# Designing a nanobody against prophage DNA packaging protein NU1

The target is prophage DNA packaging protein NU1 from Lactobacillus: MQSSKPYLNRKEIAKYFGVADSTITYWASLGMPVANIDGRKLYGKASITAWLASHEMPSQKQNKKPVTMGVVKD

The starting nanobody, numbered sequentially along its chain: QVQLVESGGGLVQAGGSLRLSCAASRSIIRPFLMGWYRQAPGKQRELVADIASNGNTNYADSVKGRFTIARDNAKNTAYLQMNSLKPEDTAVYYCNAVWLDGPPRSLWGQGTQVTVSS

A model of the two together, with the target as the first chain:
């Protein structure tokens, strides 16, 4: 059951995701979207979820399996 | 290498049901987040539902009450039960999984067609 608020403070968004407060600060240093209104930081549930999902592993993009390769089965 | 193995799509009449599965095959580490996005022709990909490793779920408003997401952490697998399907649910459904054993990293499935006929 998620909160009805679309934007949360740092403590609240950490609790929403089940991570330490410091993890939110770390994600911000990696480019996680953060709204900043007059020095207040607000954290969007939807935008941060999308940001997490956007980190597609480079090896999957670069090493797509060929259709005809007898790829590793194990 | 970790792969997402998707199954369960197909053609169904309106009002019917389908169940999608997505397994993070060969993953040693439990995904933090698993979920589905969907994309209909000419539309942007949109979140359908997700579920965190602690069991917390999130649903798009358009599917609340009709779709249920669940996961089996022992199998690193998520399931999307889709009931009361409507033609508007027709789309390609993409599984996404996120790991947090370092910086965030994710994988996307190849997509599963779901077609709901009127």
């Amino acid at each position: 059951m998620q909160s009805s608020k679309p934007y949360l403070n740092r403590k609240e968004i950490a609790k929403y995701f089940g991570v330490a407060d410091s993890t939110i600060t770390y994600w911000a240093s990696l480019g996680m979207p953060v709204a900043n209104i007059d020095g207040r930081k607000l954290y969007g549930k939807a935008s941060i979820t999308a940001w997490l999902a956007s980190h597609e592993m480079p090896s999957q993009k670069q090493n797509k399996k060929p259709v005809t390769m007898g790829v590793v089965k194990d | 290498q970790v792969q997402l193995v998707e199954s369960g799509g197909g053609l169904v009449q309106a009002g019917g049901s389908l169940r999608l599965s997505c397994a993070a095959s060969r993953s040693i580490i439990r995904p933090f987040l698993m979920g589905w996005y969907r994309q209909a022709p000419g539309k942007q990909r949109e979140l359908v539902a997700d579920i965190a490793s602690n069991g917390n779920t999130n649903y798009a408003d358009s599917v609340k009450g009709r779709f249920t997401i669940a996961r089996d952490n022992a199998k690193n697998t998520a399931y999307l039960q889709m009931n009361s399907l409507k033609p508007e649910d027709t789309a390609v459904y993409y599984c996404n999984a996120v790991w947090l054993d370092g910086p965030p990293r994710s994988l996307w499935g190849q997509g599963t067609q779901v077609t709901v006929s009127s």

All structures and changes in binding here come from prediction, not measurement.

## Round 1: P103Y+S106I

In the binder's CDR3, P103 grazes target Y26 and L30, while S106 rests on target A53 and hydrogen-bonds to the backbone of A53 and H55 through M57. What happens when both become larger and more hydrophobic?

Predicted affinity is much lower, and the variant has no reliable pose. Losing the serine hydroxyl could explain this, but the two swaps cannot be judged separately.

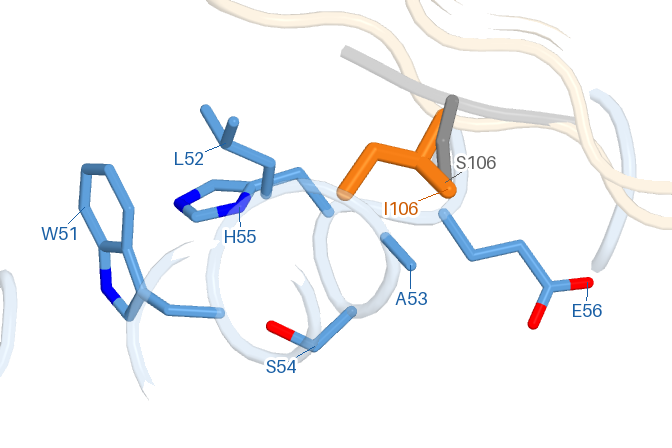
S106I laid onto the parent's pose near target A53, H55 and E56, with the old side chain gray, the new one orange and target residues blue. The close-ups each come from a single predicted structure, whose polar contacts are dashed; some don't hold up in repeat predictions, and the text doesn't count them.

## Round 2: V98I

The parent, meaning the best design so far, is still the starting nanobody. Its CDR3 residue V98 lies against target L52. What does one more carbon do?

The variant is expected to be a weaker binder. I98 reaches target A53 as well as L52, but the pose shifts: binder S106 loses its bond to target E56, and binder L107 and W108 leave target Q60. The extra bulk probably displaces the rest of the loop.

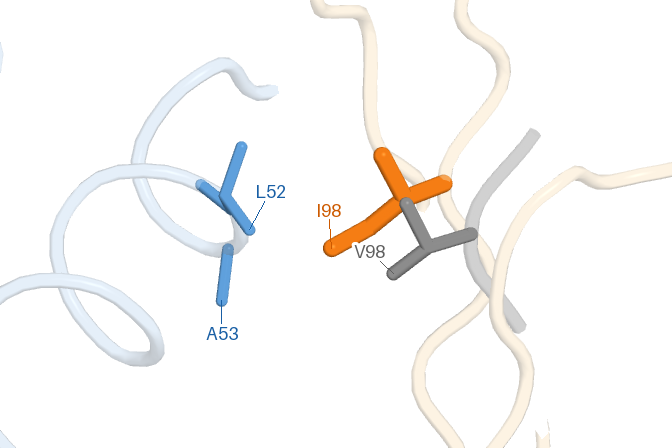
V98I beside target L52 and A53.

## Round 3: V98L

Leucine is as large as isoleucine but branches farther from the backbone. How does it do in place of binder V98, against target L52?

Predicted affinity falls sharply, with no dependable pose to inspect. Both larger residues fare worse, suggesting a space sized for valine.

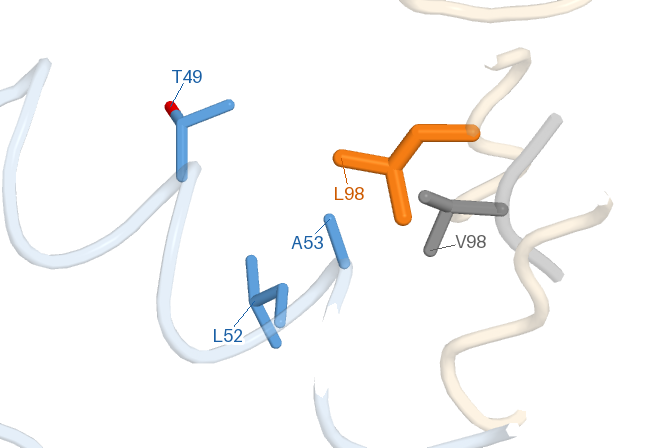
V98L near target T49, L52 and A53.

## Round 4: S106M

Binder S106 bonds to the target backbone where the helix carrying A53 gives way to a loop. Can a flexible methionine stand in?

A much weaker binder is expected, again without a trustworthy pose. Methionine needs more room and cannot donate the hydroxyl's hydrogen bonds, and either could matter.

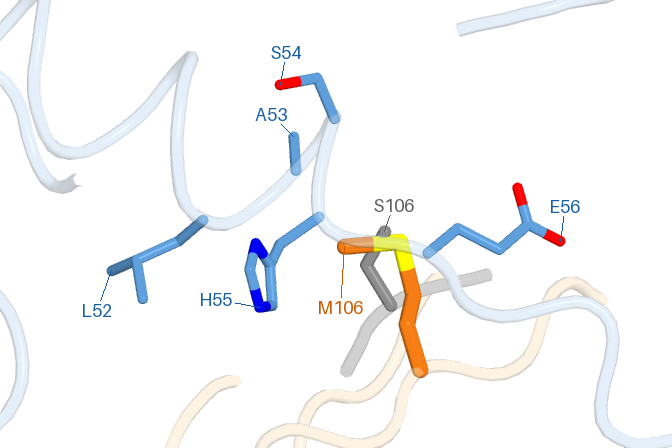
S106M near target A53, H55 and E56.

## Round 5: R26I

Binder R26, in CDR1, has no lasting contact with the target. Does trading its charge for a hydrophobic side chain matter?

Predicted affinity is essentially unchanged. I26 finds no steady partner either, and the parent stays.

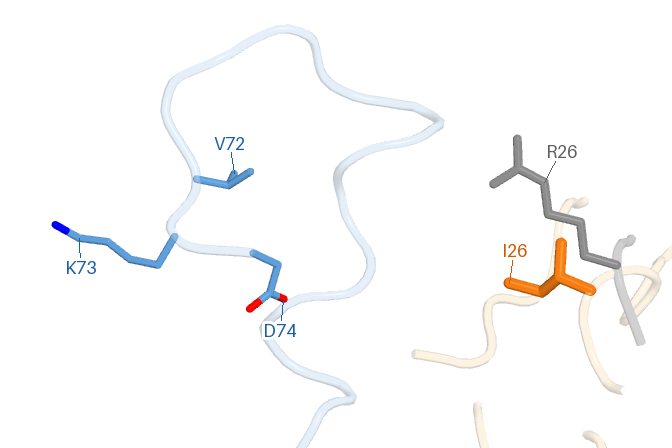
R26I with target V72, K73 and D74.

## Round 6: N96Y

At the base of CDR3, binder N96 touches target A53. How does an aromatic ring fare here?

Predicted affinity is higher, and this variant becomes the parent. Y96 still meets A53, while binder W108 loses its backbone bond to target Q60. The ring may cover the helix surface better, though no new contact accounts for the gain.

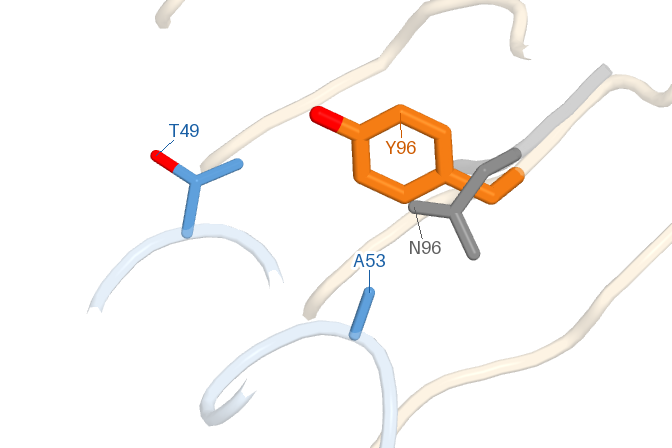
N96Y beside target T49 and A53.

## Round 7: D50S+Y96F

Binder D50, in CDR2, only brushes target T49, and binder Y96 sits on target A53. What follows from removing the charge of one and the hydroxyl of the other?

The pair is expected to make a stronger binder, and both swaps are carried forward. In a shifted pose, S50 lightly touches target Y16 and T49, and F96 covers T49 and A53. The binder's framework also engages: Y37 bonds to the backbone of target A50, and L47 meets target A46 and T49. Shedding polar groups may let this face settle onto the helix, but this round cannot divide the credit.

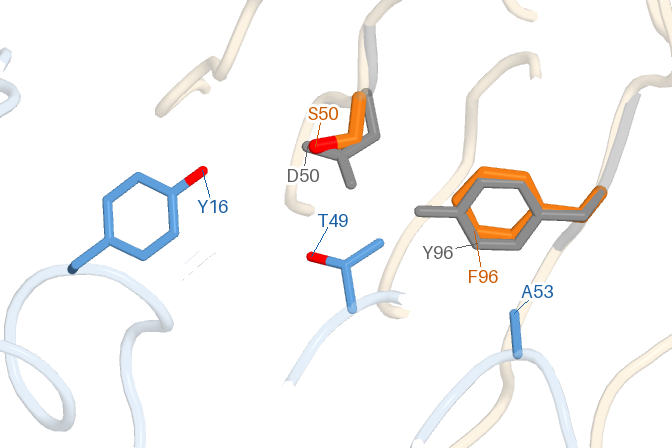
D50S+Y96F near target Y16, T49 and A53, with the old binder laid onto the new pose.

## Round 8: V98I

Binder V98 still leans on target L52, but the pose has moved. How does isoleucine do in this setting?

This time predicted affinity is far lower. I98 again adds target A53, and binder N58 gains target Y16. However, binder L47 leaves target A46, N54 loses its bond to the Y16 backbone, and N56 stops packing on Y16. Extra bulk at 98 seems to unsettle contacts well beyond its own.

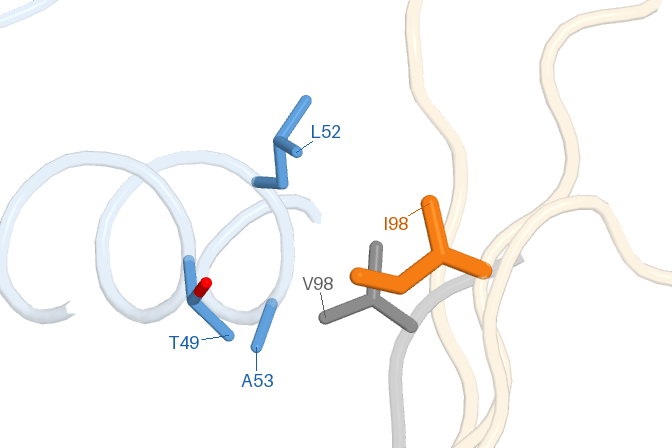
V98I with target T49, L52 and A53.

## Round 9: W99L

Binder W99, in CDR3, packs against target M57. Is a smaller hydrophobic residue enough?

The variant is expected to be a far weaker binder. L99 makes no steady target contact, and binder L47 loses target A46. Leucine probably lacks the reach and breadth that let tryptophan meet the methionine.

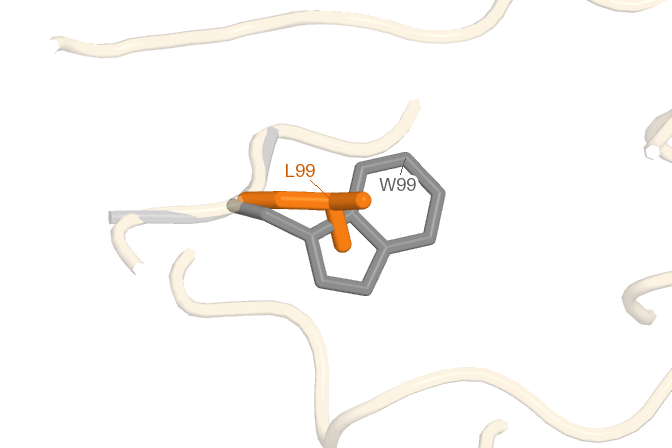
W99L with the old binder laid onto the new pose and no target residue close enough to draw.

## Round 10: A52F

In CDR2, binder A52 scarcely reaches target F17. What does a phenyl ring bring?

Predicted affinity stays about level, so the parent is kept. F52 packs on target Y16 and F17, and binder N58 gains a hydrogen bond to Y16. But the pose shifts, taking binder F32 off target W27 and binder L47 off target A46 and T49. Gains and losses appear to cancel.

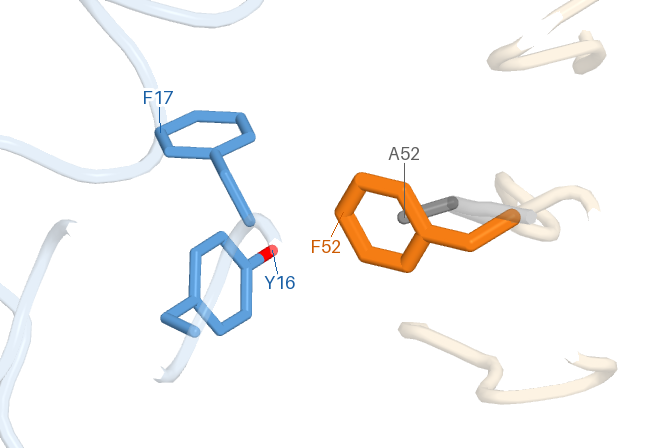
A52F beside target Y16 and F17.

## Round 11: L33Y

Binder L33, in CDR1, also contacts target F17. How does tyrosine, with its ring and hydroxyl, compare?

The result is a lower predicted affinity. Y33 bonds to the F17 backbone and packs on target F17 and L52, while binder N58 picks up target Y16. Yet in the altered pose, binder F32 loses target F17 and W27, and binder Y37 loses its bond to target A50. The ring seems to win its contacts at its neighbors' expense.

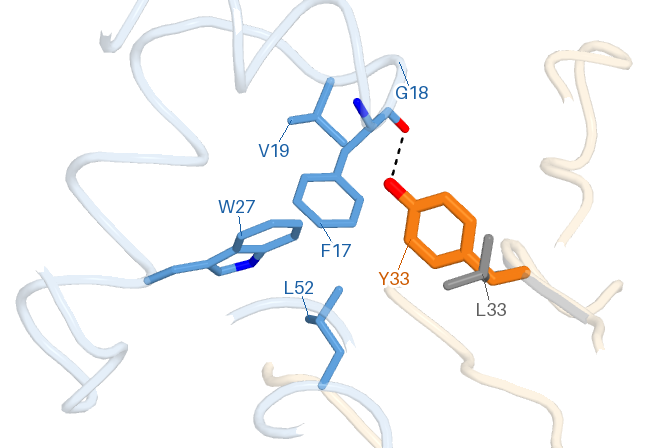
L33Y near target F17, W27 and L52, with the old binder laid onto the new pose.

## Round 12: S106N

Binder S106 now hydrogen-bonds to the backbone of target A53, H55 and E56, and its own backbone pairs with H55 and M57. Can another polar residue do that job?

Asparagine is expected to give a much weaker binder. N106 bonds to the backbone of target L52 and H55 and still touches A53, but the backbone pairing is gone. As the pose moves, binder P104 gains target W27, while binder L47, N58 and W99 lose target A46, K45 and M57, respectively. Polarity alone seems insufficient: serine's small size probably lets the two chains lie close.

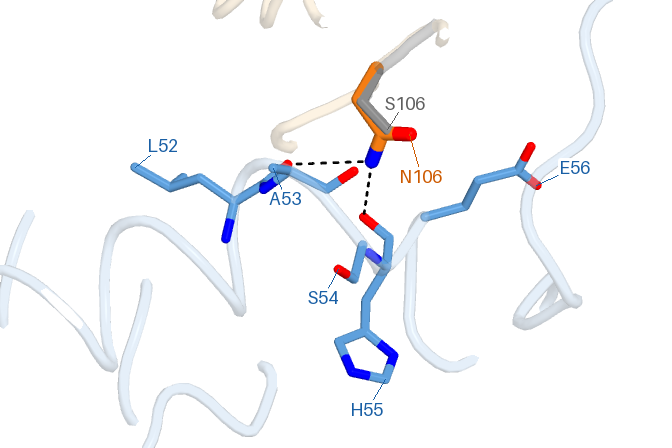
S106N near target L52, A53, H55 and E56, with the old binder laid onto the new pose.

## Round 13: I28D+N58H

Binder I28, in CDR1, has no steady partner, while binder N58, in CDR2, rests on target K45. What do an acid and a histidine change?

Predicted affinity hardly moves, and neither swap is kept. D28 remains unengaged, and H58 only skims target Y16, K45 and A46. Firm packing on K45 may therefore be dispensable.

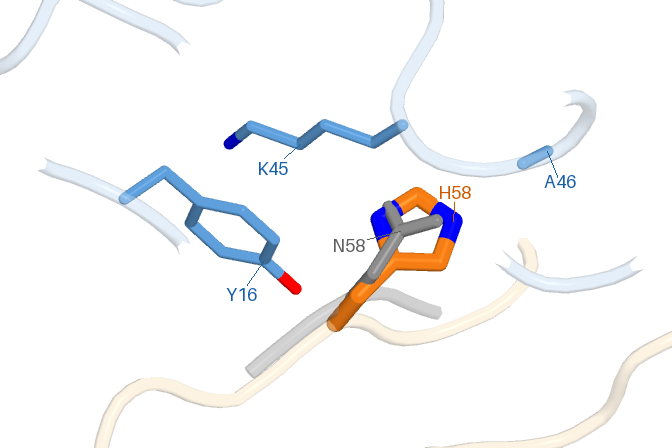
N58H near target Y16, K45 and A46.

## Round 14: I28L

Binder I28 holds no regular contact with the target. Does moving its branch point make a difference?

The variant is expected to bind about as well as the parent. L28 also stays clear, which likely explains the indifference.

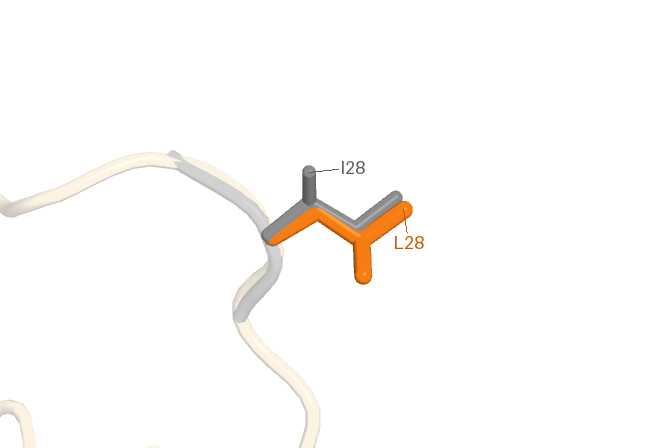
I28L with the old binder laid onto the new pose and no target residue near enough to show.

## Round 15: F96N

Binder F96 covers target T49 and A53. What if the original asparagine returns, with binder S50 still in place?

Predicted affinity is about the same, and F96 stays. N96 touches A53 and bonds to its backbone. In the shifted pose, binder L33 gains target L52 and binder Y37 packs on A53, while Y37 loses its bond to target A50 and binder N58 leaves target K45.

The ring thus appears optional once S50 is present. This variant differs from the start only by D50S yet matches the improved parent, which suggests that replacing the aspartate helps on its own.

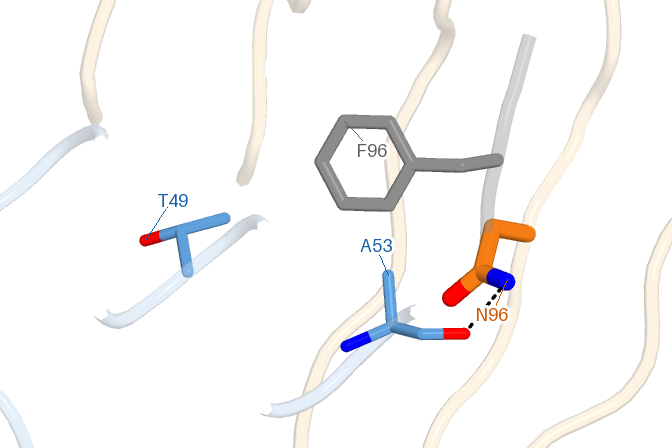
F96N beside target T49 and A53.

## Round 16: I28W

Binder I28 still lacks a stable contact. Can the largest side chain find one?

No real change in affinity is predicted. W28 makes no lasting contact either, so this position seems to lie outside the interface.

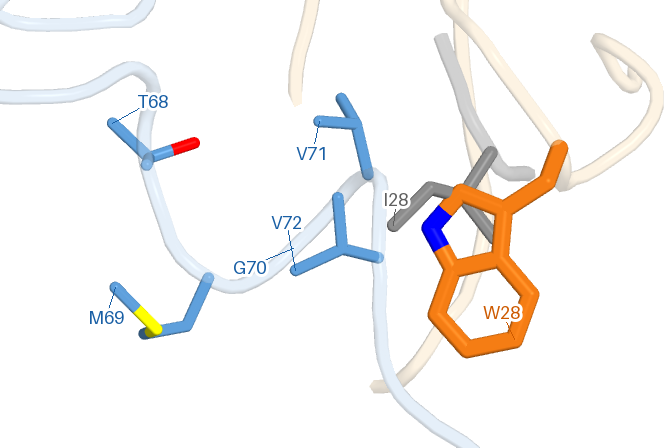
I28W with target T68 through V72.

## Round 17: R105Y

Binder R105, in CDR3, lies against target M57. How does a ring compare with arginine's long, charged chain?

The variant is expected to be neither a stronger nor a weaker binder, and the parent stands. Y105 keeps the M57 contact, though the pose shifts and binder W99 loses it. Packing may matter more than charge at 105.

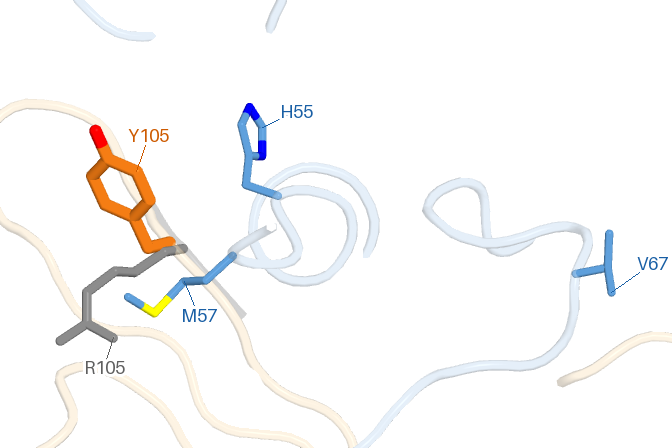
R105Y near target H55, M57 and V67.

## Round 18: A52V

Binder A52 makes only glancing contact with target F17. What does a compact, branched side chain do here?

Predicted affinity rises, and the swap is kept. V52 packs on target Y16 and F17, and although the pose shifts, the surrounding contacts survive. Valine probably fills the gap beside these rings without the crowding that phenylalanine brings.

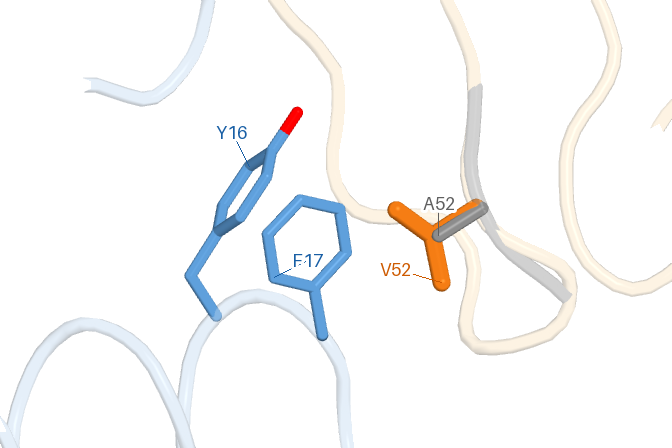
A52V beside target Y16 and F17, with the old binder laid onto the new pose.

## What this target wants

The best design carries D50S+A52V+N96F and has a far higher predicted affinity than the start: QVQLVESGGGLVQAGGSLRLSCAASRSIIRPFLMGWYRQAPGKQRELVASIVSNGNTNYADSVKGRFTIARDNAKNTAYLQMNSLKPEDTAVYYCFAVWLDGPPRSLWGQGTQVTVSS

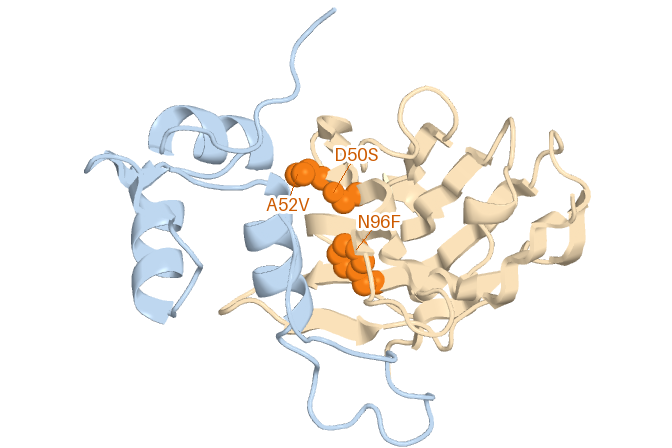
The final complex, with the target pale blue, the binder pale orange and side chains that differ from the start as orange spheres.

The predictions favor a close fit along the target helix from K45 to S54 and the loop after it. Binder 106 should be serine, bonding to the exposed backbone there. Binder 98 should be valine, against target L52, and binder 99 does far better as tryptophan than leucine, against target M57. Binder Y37, L47, P104 and W108 also line this stretch, though they were never varied.

At target Y16 and F17, the predictions favor a modest hydrophobic residue, valine, at binder 52, and leucine over tyrosine at 33. Binder F32 packs on target F17, V19 and W27, while binder N54 and N56 bond to the Y16 backbone. Near target T49, a small neutral serine at binder 50 appears preferable to aspartate, and with it either phenylalanine or asparagine serves at 96.

The swaps tried at binder 26, 28, 58 and 105 make little predicted difference. What to avoid is extra bulk at 98 or 106, and large rings that gain a local contact while pulling the rest of the binder out of place.